Engineer: A glutamate sits on a strand among aromatic side chains at this site on our target, a putative secreted PEP-CTERM/MYXO-CTERM protein from Roseateles.

Target: MYATLCKTASKFVVTAVLSGAALCSHAAELVNGDFTPYLGGINGIESDFNTAFAYEQTFTPVANAILDKVVWWGYYNFGSSDSSIEVFLDGSATPLSGILTTSSAGNGITQYVLDVPDSPLTATKIAIWNKSEDVRWFWQATTSDSSAEPVAFSLQGSLVPEPGTWALMLGGLALLPVLRRRPVH

Starting minibinder: MKPKVRVRQFGDPDRLFLYFEGDGKSALVKVPEPITQEEYDEARDEFLENGEPSELARKLLSN

A model of the two together, with the target as the first chain:
Amino acid sequence: MYATLCKTASKFVVTAVLSGAALCSHAAELVNGDFTPYLGGINGIESDFNTAFAYEQTFTPVANAILDKVVWWGYYNFGSSDSSIEVFLDGSATPLSGILTTSSAGNGITQYVLDVPDSPLTATKIAIWNKSEDVRWFWQATTSDSSAEPVAFSLQGSLVPEPGTWALMLGGLALLPVLRRRPVH
Amino acid sequence: MKPKVRVRQFGDPDRLFLYFEGDGKSALVKVPEPITQEEYDEARDEFLENGEPSELARKLLSN
């Protein structure tokens, strides 16, 4: 919940910074809302070259987020499969680069995990498609599966302390000489 | 912003539904039997092009 700060004044700022950095390195969900995949059976929106445009889902990122992984679910139908899936943020013309890992999510559904270079997450839109016209790829729906039918994905990574927190930490360090007028450290 | 068009497949393996939606229009097609990739492609492409259910989609709905 909190970094238990070292009670000695000389170590308290360094401990807080290191503890804050450690907390920020934990995997966290970076998207507000509920994009949990429905895994009870195929239920997806076709998103590939044959639909002319990648399906695009809007979302709200959490503040101060550093993106590390993109996770989504989908399936191929009508027999063919390949590895031509691309992920775009905010309508970028360039897909995200990274290392793709896949695994079964049951019921003919695949989980995809794209490990990307760490970068700030400020995007509010994600588009995922298969760029090949030779396959039919479907982006799996969420458990909420209403007429709005948002597709399932997860953005994972870490949180960075706000700039004000850094200023408070630096301000605390600057006050150490004043605090040294009390007990010797 | 690009128009959002959804071509959706769902249901049990033995009873598929195709749902087409875009530009304020939609169509639900019950698929009472397996269809070929070519039949699916035709239905999808006609809907994306015209915003209306294809002749194949209407045929499938009629049983």
């Amino acid at each position: 919940m909190y970094a238990t700060l070292c009670k000695t004044a000389s170590k308290f700022v360094v401990t807080a910074v290191l503890s804050g950095a450690a907390l920020c390195s934990h995997a966290a969900e970076l998207v507000n809302g509920d994009f949990t995949p429905y895994l009870g059976g195929i239920n997806g929106i076709e998103s590939d070259f044959n639909t002319a445009f990648a399906y695009e889902q809007t979302f709200t990122p959490v503040a101060n987020a550093i993106l590390d992984k993109v996770v989504w679910w989908g399936y191929y139908n009508f027999g063919s499969s390949d590895s031509s899936i691309e992920v775009f943020l905010d309508g970028s013309a360039t897909p995200l680069s990274g290392i793709l890992t896949t695994s079964s999510a049951g019921n003919g559904i695949t989980q995809y995990v794209l490990d990307v270079p760490d970068s700030p997450l400020t995007a509010t839109k994600i588009a995922i498609w298969n760029k090949s016209e030779d396959v039919r790829w479907f982006w799996q729906a969420t458990t909420s599966d209403s007429s709005a039918e948002p597709v399932a994905f997860s953005l994972q990574g870490s949180l960075v302390p706000e700039p004000g927190t850094w200023a408070l930490m630096l301000g605390g360090l600057a006050l150490l000489p004043v605090l040294r007028r009390r007990p010797v450290h | 912003m690009k128009p959002k068009v959804r071509v959706r497949q769902f249901g049990d393996p033995d009873r598929l539904f195709l749902y087409f939606e875009g530009d304020g229009k939609s169509a639900l097609v019950k698929v009472p039997e397996p269809i070929t990739q070519e039949e699916y492609d035709e239905a999808r492409d006609e809907f994306l092009e015209n915003g209306e259910p294809s002749e194949l989609a209407r045929k499938l709905l009629s049983n």

How do they meet?

Analyst: Every structure and binding effect here is predicted by computation, not measured. Binder V7 and Q9 pair backbones with that glutamate, E46, and target G44. From the binder's first helix, Y40 hydrogen-bonds to E46 and lies against target F78, R136 and F138.

Engineer: The first round changes binder R to I at position 6, V to T at 7 and E to D at 21. What happens?

Analyst: Expected affinity falls sharply, and no reliable pose emerges. R6 lay against target I45 and Y55, beside V7's backbone pairing, while E21 had no steady contact. Disturbing the first strand is a plausible cause.

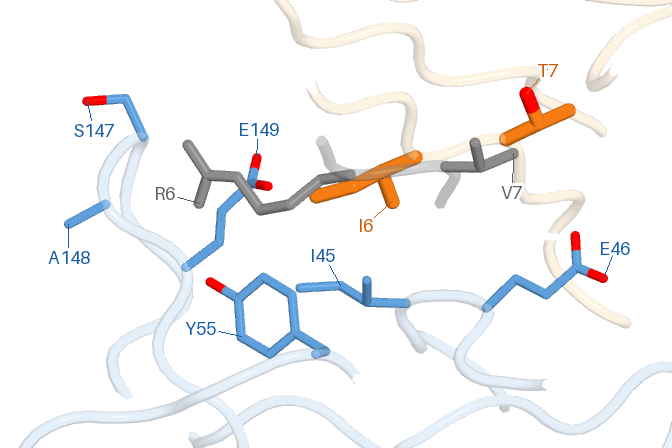
Edits R to I at 6 and V to T at 7, old side chains gray and new orange, with target I45, E46 and Y55 in blue. Throughout, dashed lines are the polar contacts of just the one model drawn; the text follows the consensus of the predictions, so the two can differ.

Engineer: And R to K at position 8, Q to V at 9 and Q to R at 37?

Analyst: They are expected to reduce affinity greatly. R8 formed a salt bridge with target D145, Q9 hydrogen-bonded to target N77, and Q37 met target F78. Without a dependable pose, the cause stays unclear.

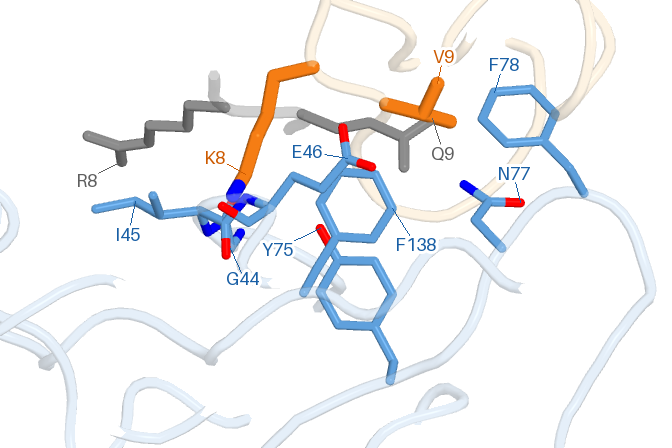
Edits R to K at 8 and Q to V at 9, with target I45 and N77.

Engineer: What about K to R at position 2, R to K at 6 and E to D at 52?

Analyst: This is expected to enhance affinity greatly and becomes the incumbent, the design later edits build on. In a loop, K2 only grazed target F53, whereas R2 rests on target F49 and N50 and hydrogen-bonds to them. K6 keeps target I45 and gains a salt bridge to target E149, binder V5 pairs backbones with target T51, and D52 makes no steady contact. Arginine's broad, hydrogen-donating tip may help, but no edit is isolated.

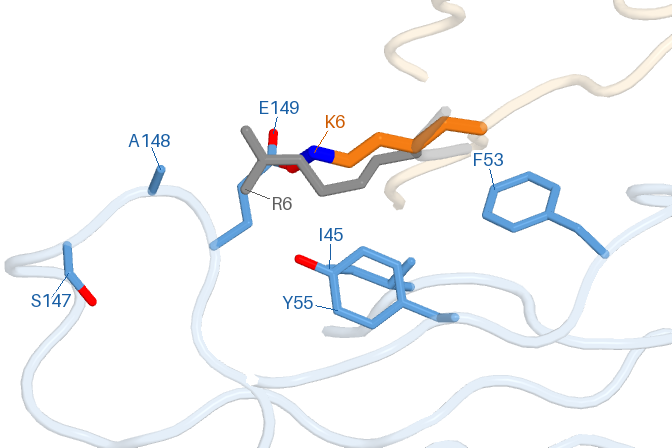
Edit R to K at 6, with target I45, Y55 and E149.

Engineer: K to G at position 4, with Q to R at 37?

Analyst: Predicted affinity drops far below the incumbent's. Glycine gives up K4's packing against target A52 and F53. R37 keeps target F78 and reaches D134, but brings positive charge near target R136. Either edit could hurt.

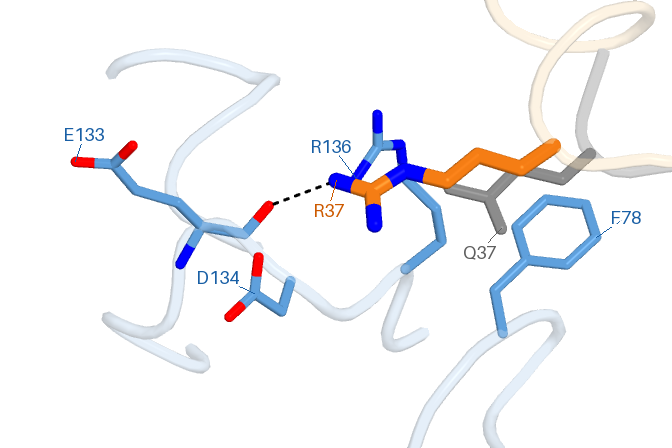
Edit Q to R at 37, with target F78, D134 and R136.

Engineer: And K to T at position 4 alone?

Analyst: That is expected to reduce affinity greatly. Threonine retains target F53 but loses A52, suggesting this loop position needs lysine's reach or charge.

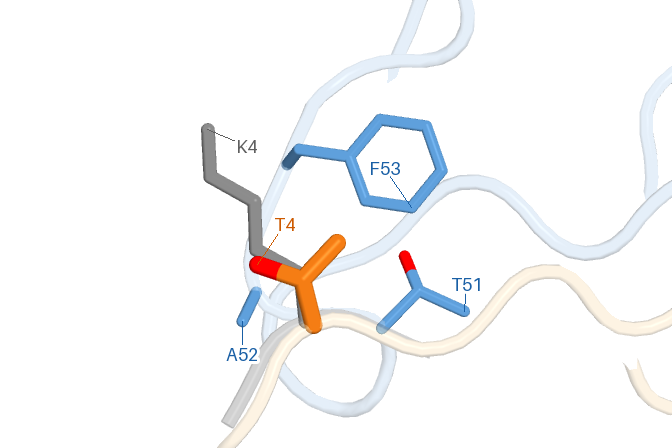
Edit K to T at 4, with target A52 and F53.

Engineer: How does Q to F at position 9 fare?

Analyst: A large loss of affinity is expected, with no trustworthy pose. Glutamine lay against target F138 and hydrogen-bonded to N77; a phenyl ring cannot make that bond and may crowd the site.

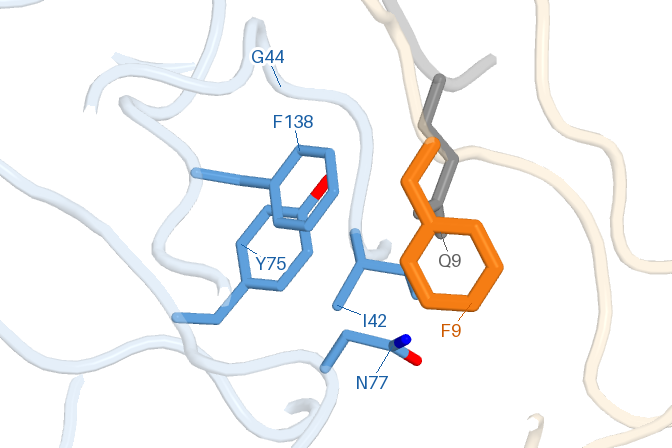
Edit Q to F at 9, with target N77 and F138.

Engineer: K to A at position 4, plus R to E at 44?

Analyst: Modelled affinity falls steeply, and the binder's placement becomes uncertain. Helix residue R44 had a salt bridge with target E46, which glutamate would probably repel. Alanine also shortens the sensitive position 4.

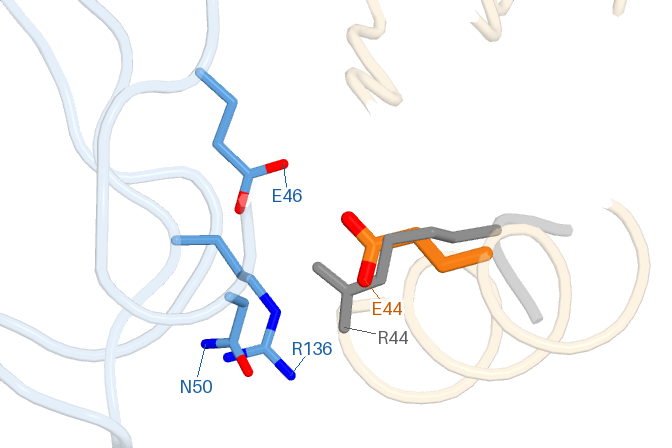
Edit R to E at 44, with target E46, N50 and R136.

Engineer: What of K to R at position 6 and D to L at 41?

Analyst: The pair is expected to reduce affinity greatly, leaving no convincing pose. K6 and D41 formed salt bridges with target E149 and R136, respectively. The starting design accommodated R6, so suspicion leans toward losing the helix's aspartate.

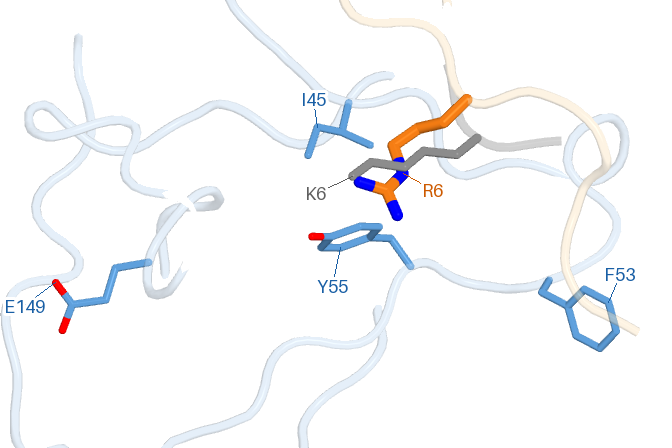
Edit K to R at 6, with target I45 and E149.

Engineer: R to F at position 2 and F to Y at 10?

Analyst: Much weaker binding is predicted. F2 settles on target T51 and A52, without arginine's hydrogen bonds to F49 and N50. Either ring at position 10 only brushes target N43, so position 2 seems the likelier cause.

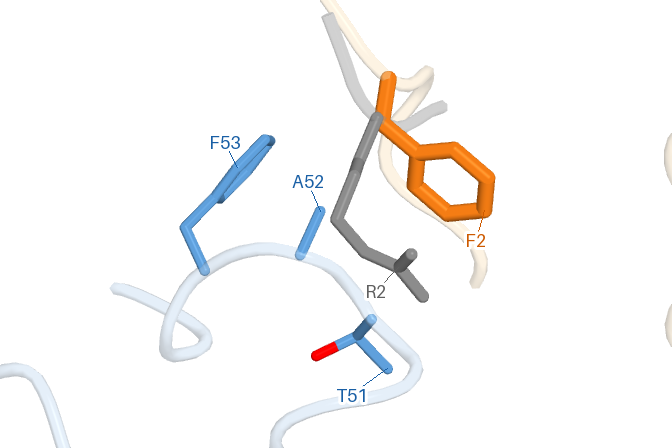
Edit R to F at 2, with target T51 and A52.

Engineer: This round has K to R at position 4, Q to H at 9 and D to Y at 41. The result?

Analyst: Expected affinity is far lower, with no credible pose. The replaced residues held target A52 and F53, N77 and F138, and R136, respectively; any of those contacts could matter.

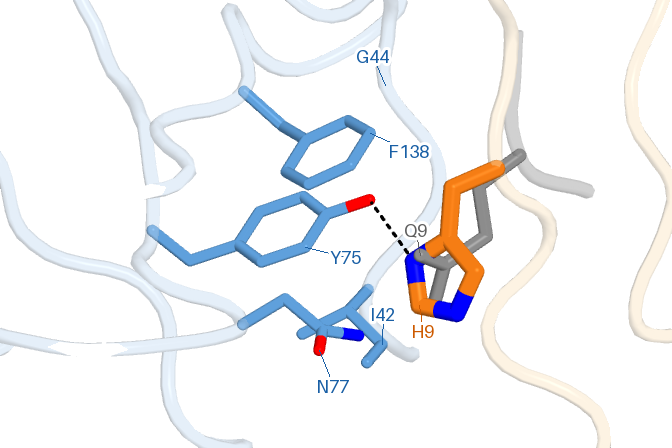
Edit Q to H at 9, with target N77 and F138.

Engineer: Q to M at position 9, with Y to L at 40?

Analyst: These are expected to reduce affinity greatly. M9 preserves backbone pairing with target G44 but loses the side-chain hydrogen bond to N77. L40 keeps only target R136, giving up E46, F78 and F138. Hydrophobic packing apparently cannot replace what the amide and phenol ring supplied together.

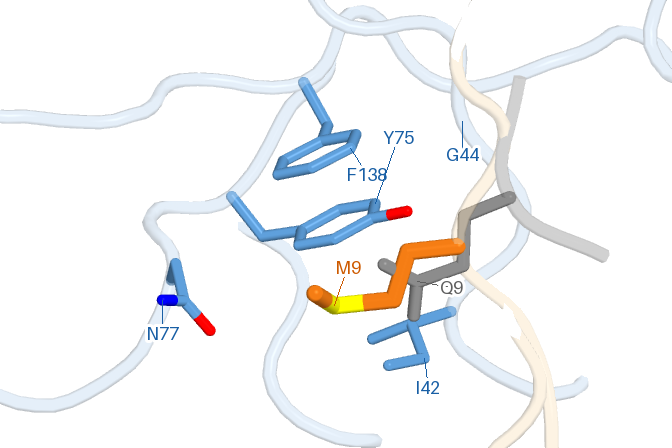
Edit Q to M at 9, with target I42, N77 and F138.

Engineer: And K to E at position 30?

Analyst: It is expected to enhance affinity and joins the incumbent. Neither residue, on the binder's third strand, steadily touches the target. Binder R44 no longer sits near the like charge of target R136, but direct contacts don't explain the gain.

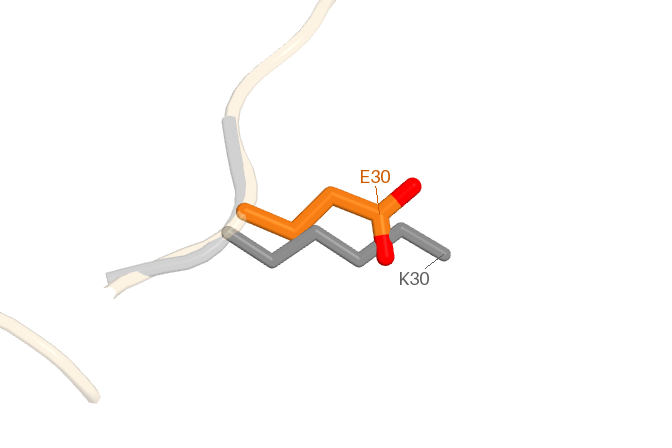
Edit K to E at 30, with no target residue close enough to draw.

Engineer: A to L at position 43 and S to E at 54?

Analyst: Predicted affinity is essentially unchanged, so the incumbent stays. Neither helical position has a lasting target contact before or after.

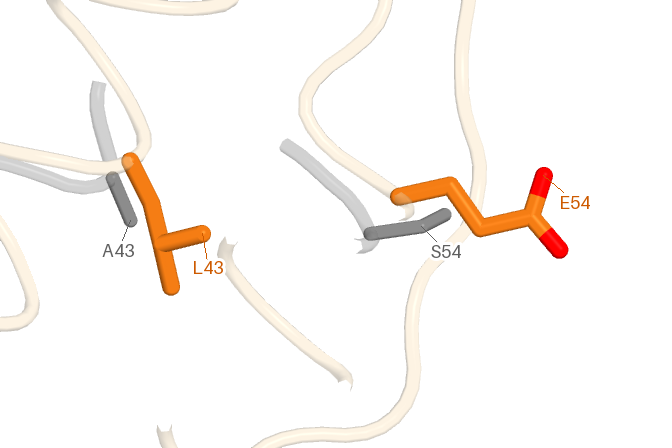
Edits A to L at 43 and S to E at 54, with no target residue in range.

Engineer: G to R at position 11 and P to G at 13?

Analyst: Together they are expected to enhance affinity, and both carry forward. R11, on the first strand, reaches target I42, which glycine did not. Loop position 13 stays out of contact, though added flexibility might contribute.

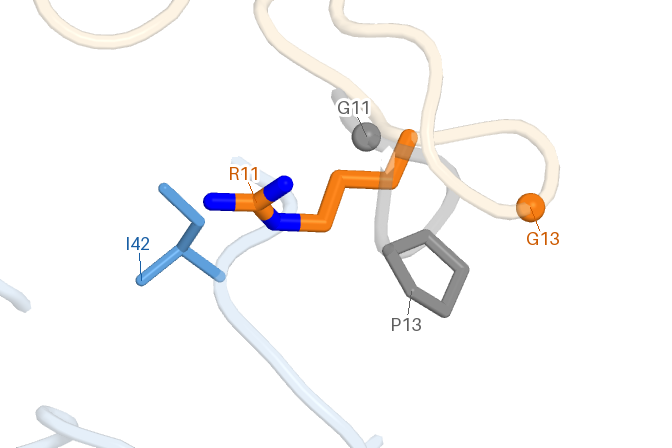
Edits G to R at 11 and P to G at 13, with target I42.

Engineer: V to E at position 5, V to S at 7 and F to W at 10?

Analyst: A steep reduction in affinity is expected. E5 loses valine's packing and backbone bond with target T51, while S7 still pairs with target E46 and W10 leans on target N43. Valine favors extended backbones, so replacing both may loosen the pairing.

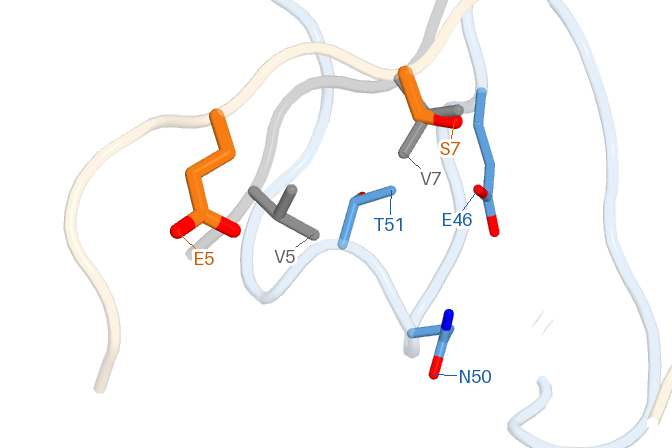
Edits V to S at 7 and V to E at 5, with target E46 and T51.

Engineer: R to Y at position 2?

Analyst: This is expected to reduce affinity. Tyrosine retains target F49 but loses A52 and the hydrogen bond to N50, suggesting that ring packing cannot match arginine here.

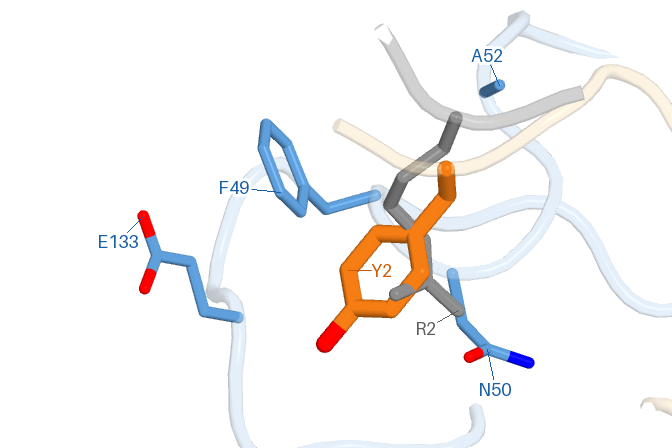
Edit R to Y at 2, with target F49, N50 and A52.

Engineer: Which design comes out best, and what does this target want?

Analyst: The incumbent carrying R2, K6, R11, G13, E30 and D52, which is expected to bind far more tightly than the start.

Final design: MRPKVKVRQFRDGDRLFLYFEGDGKSALVEVPEPITQEEYDEARDEFLENGDPSELARKLLSN

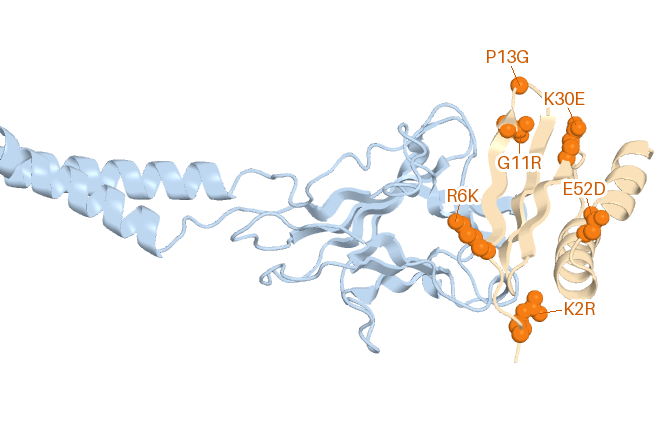
The final complex, target pale blue and binder pale orange, with side chains that differ from the start as orange spheres.

Analyst: The predictions favor an extended binder segment whose V5, V7 and Q9 pair backbones with target T51, E46 and G44. They prefer arginine at 2 for target F49 and N50, lysine at 4 for A52 and F53, and glutamine's amide at 9 for N77, each supported by a lone edit.

Less certainly, because the edits came in groups, they favor K6 against target I45, R8 opposite D145, R11 on I42, Y40 spanning E46 and the aromatics, D41 opposite R136, and R44 by N50. Away from the interface, they favor glutamate at 30. They disfavor aromatic rings at 2 or 9, short side chains at 4, and probably acids at 5 or 44 or an uncharged residue at 41.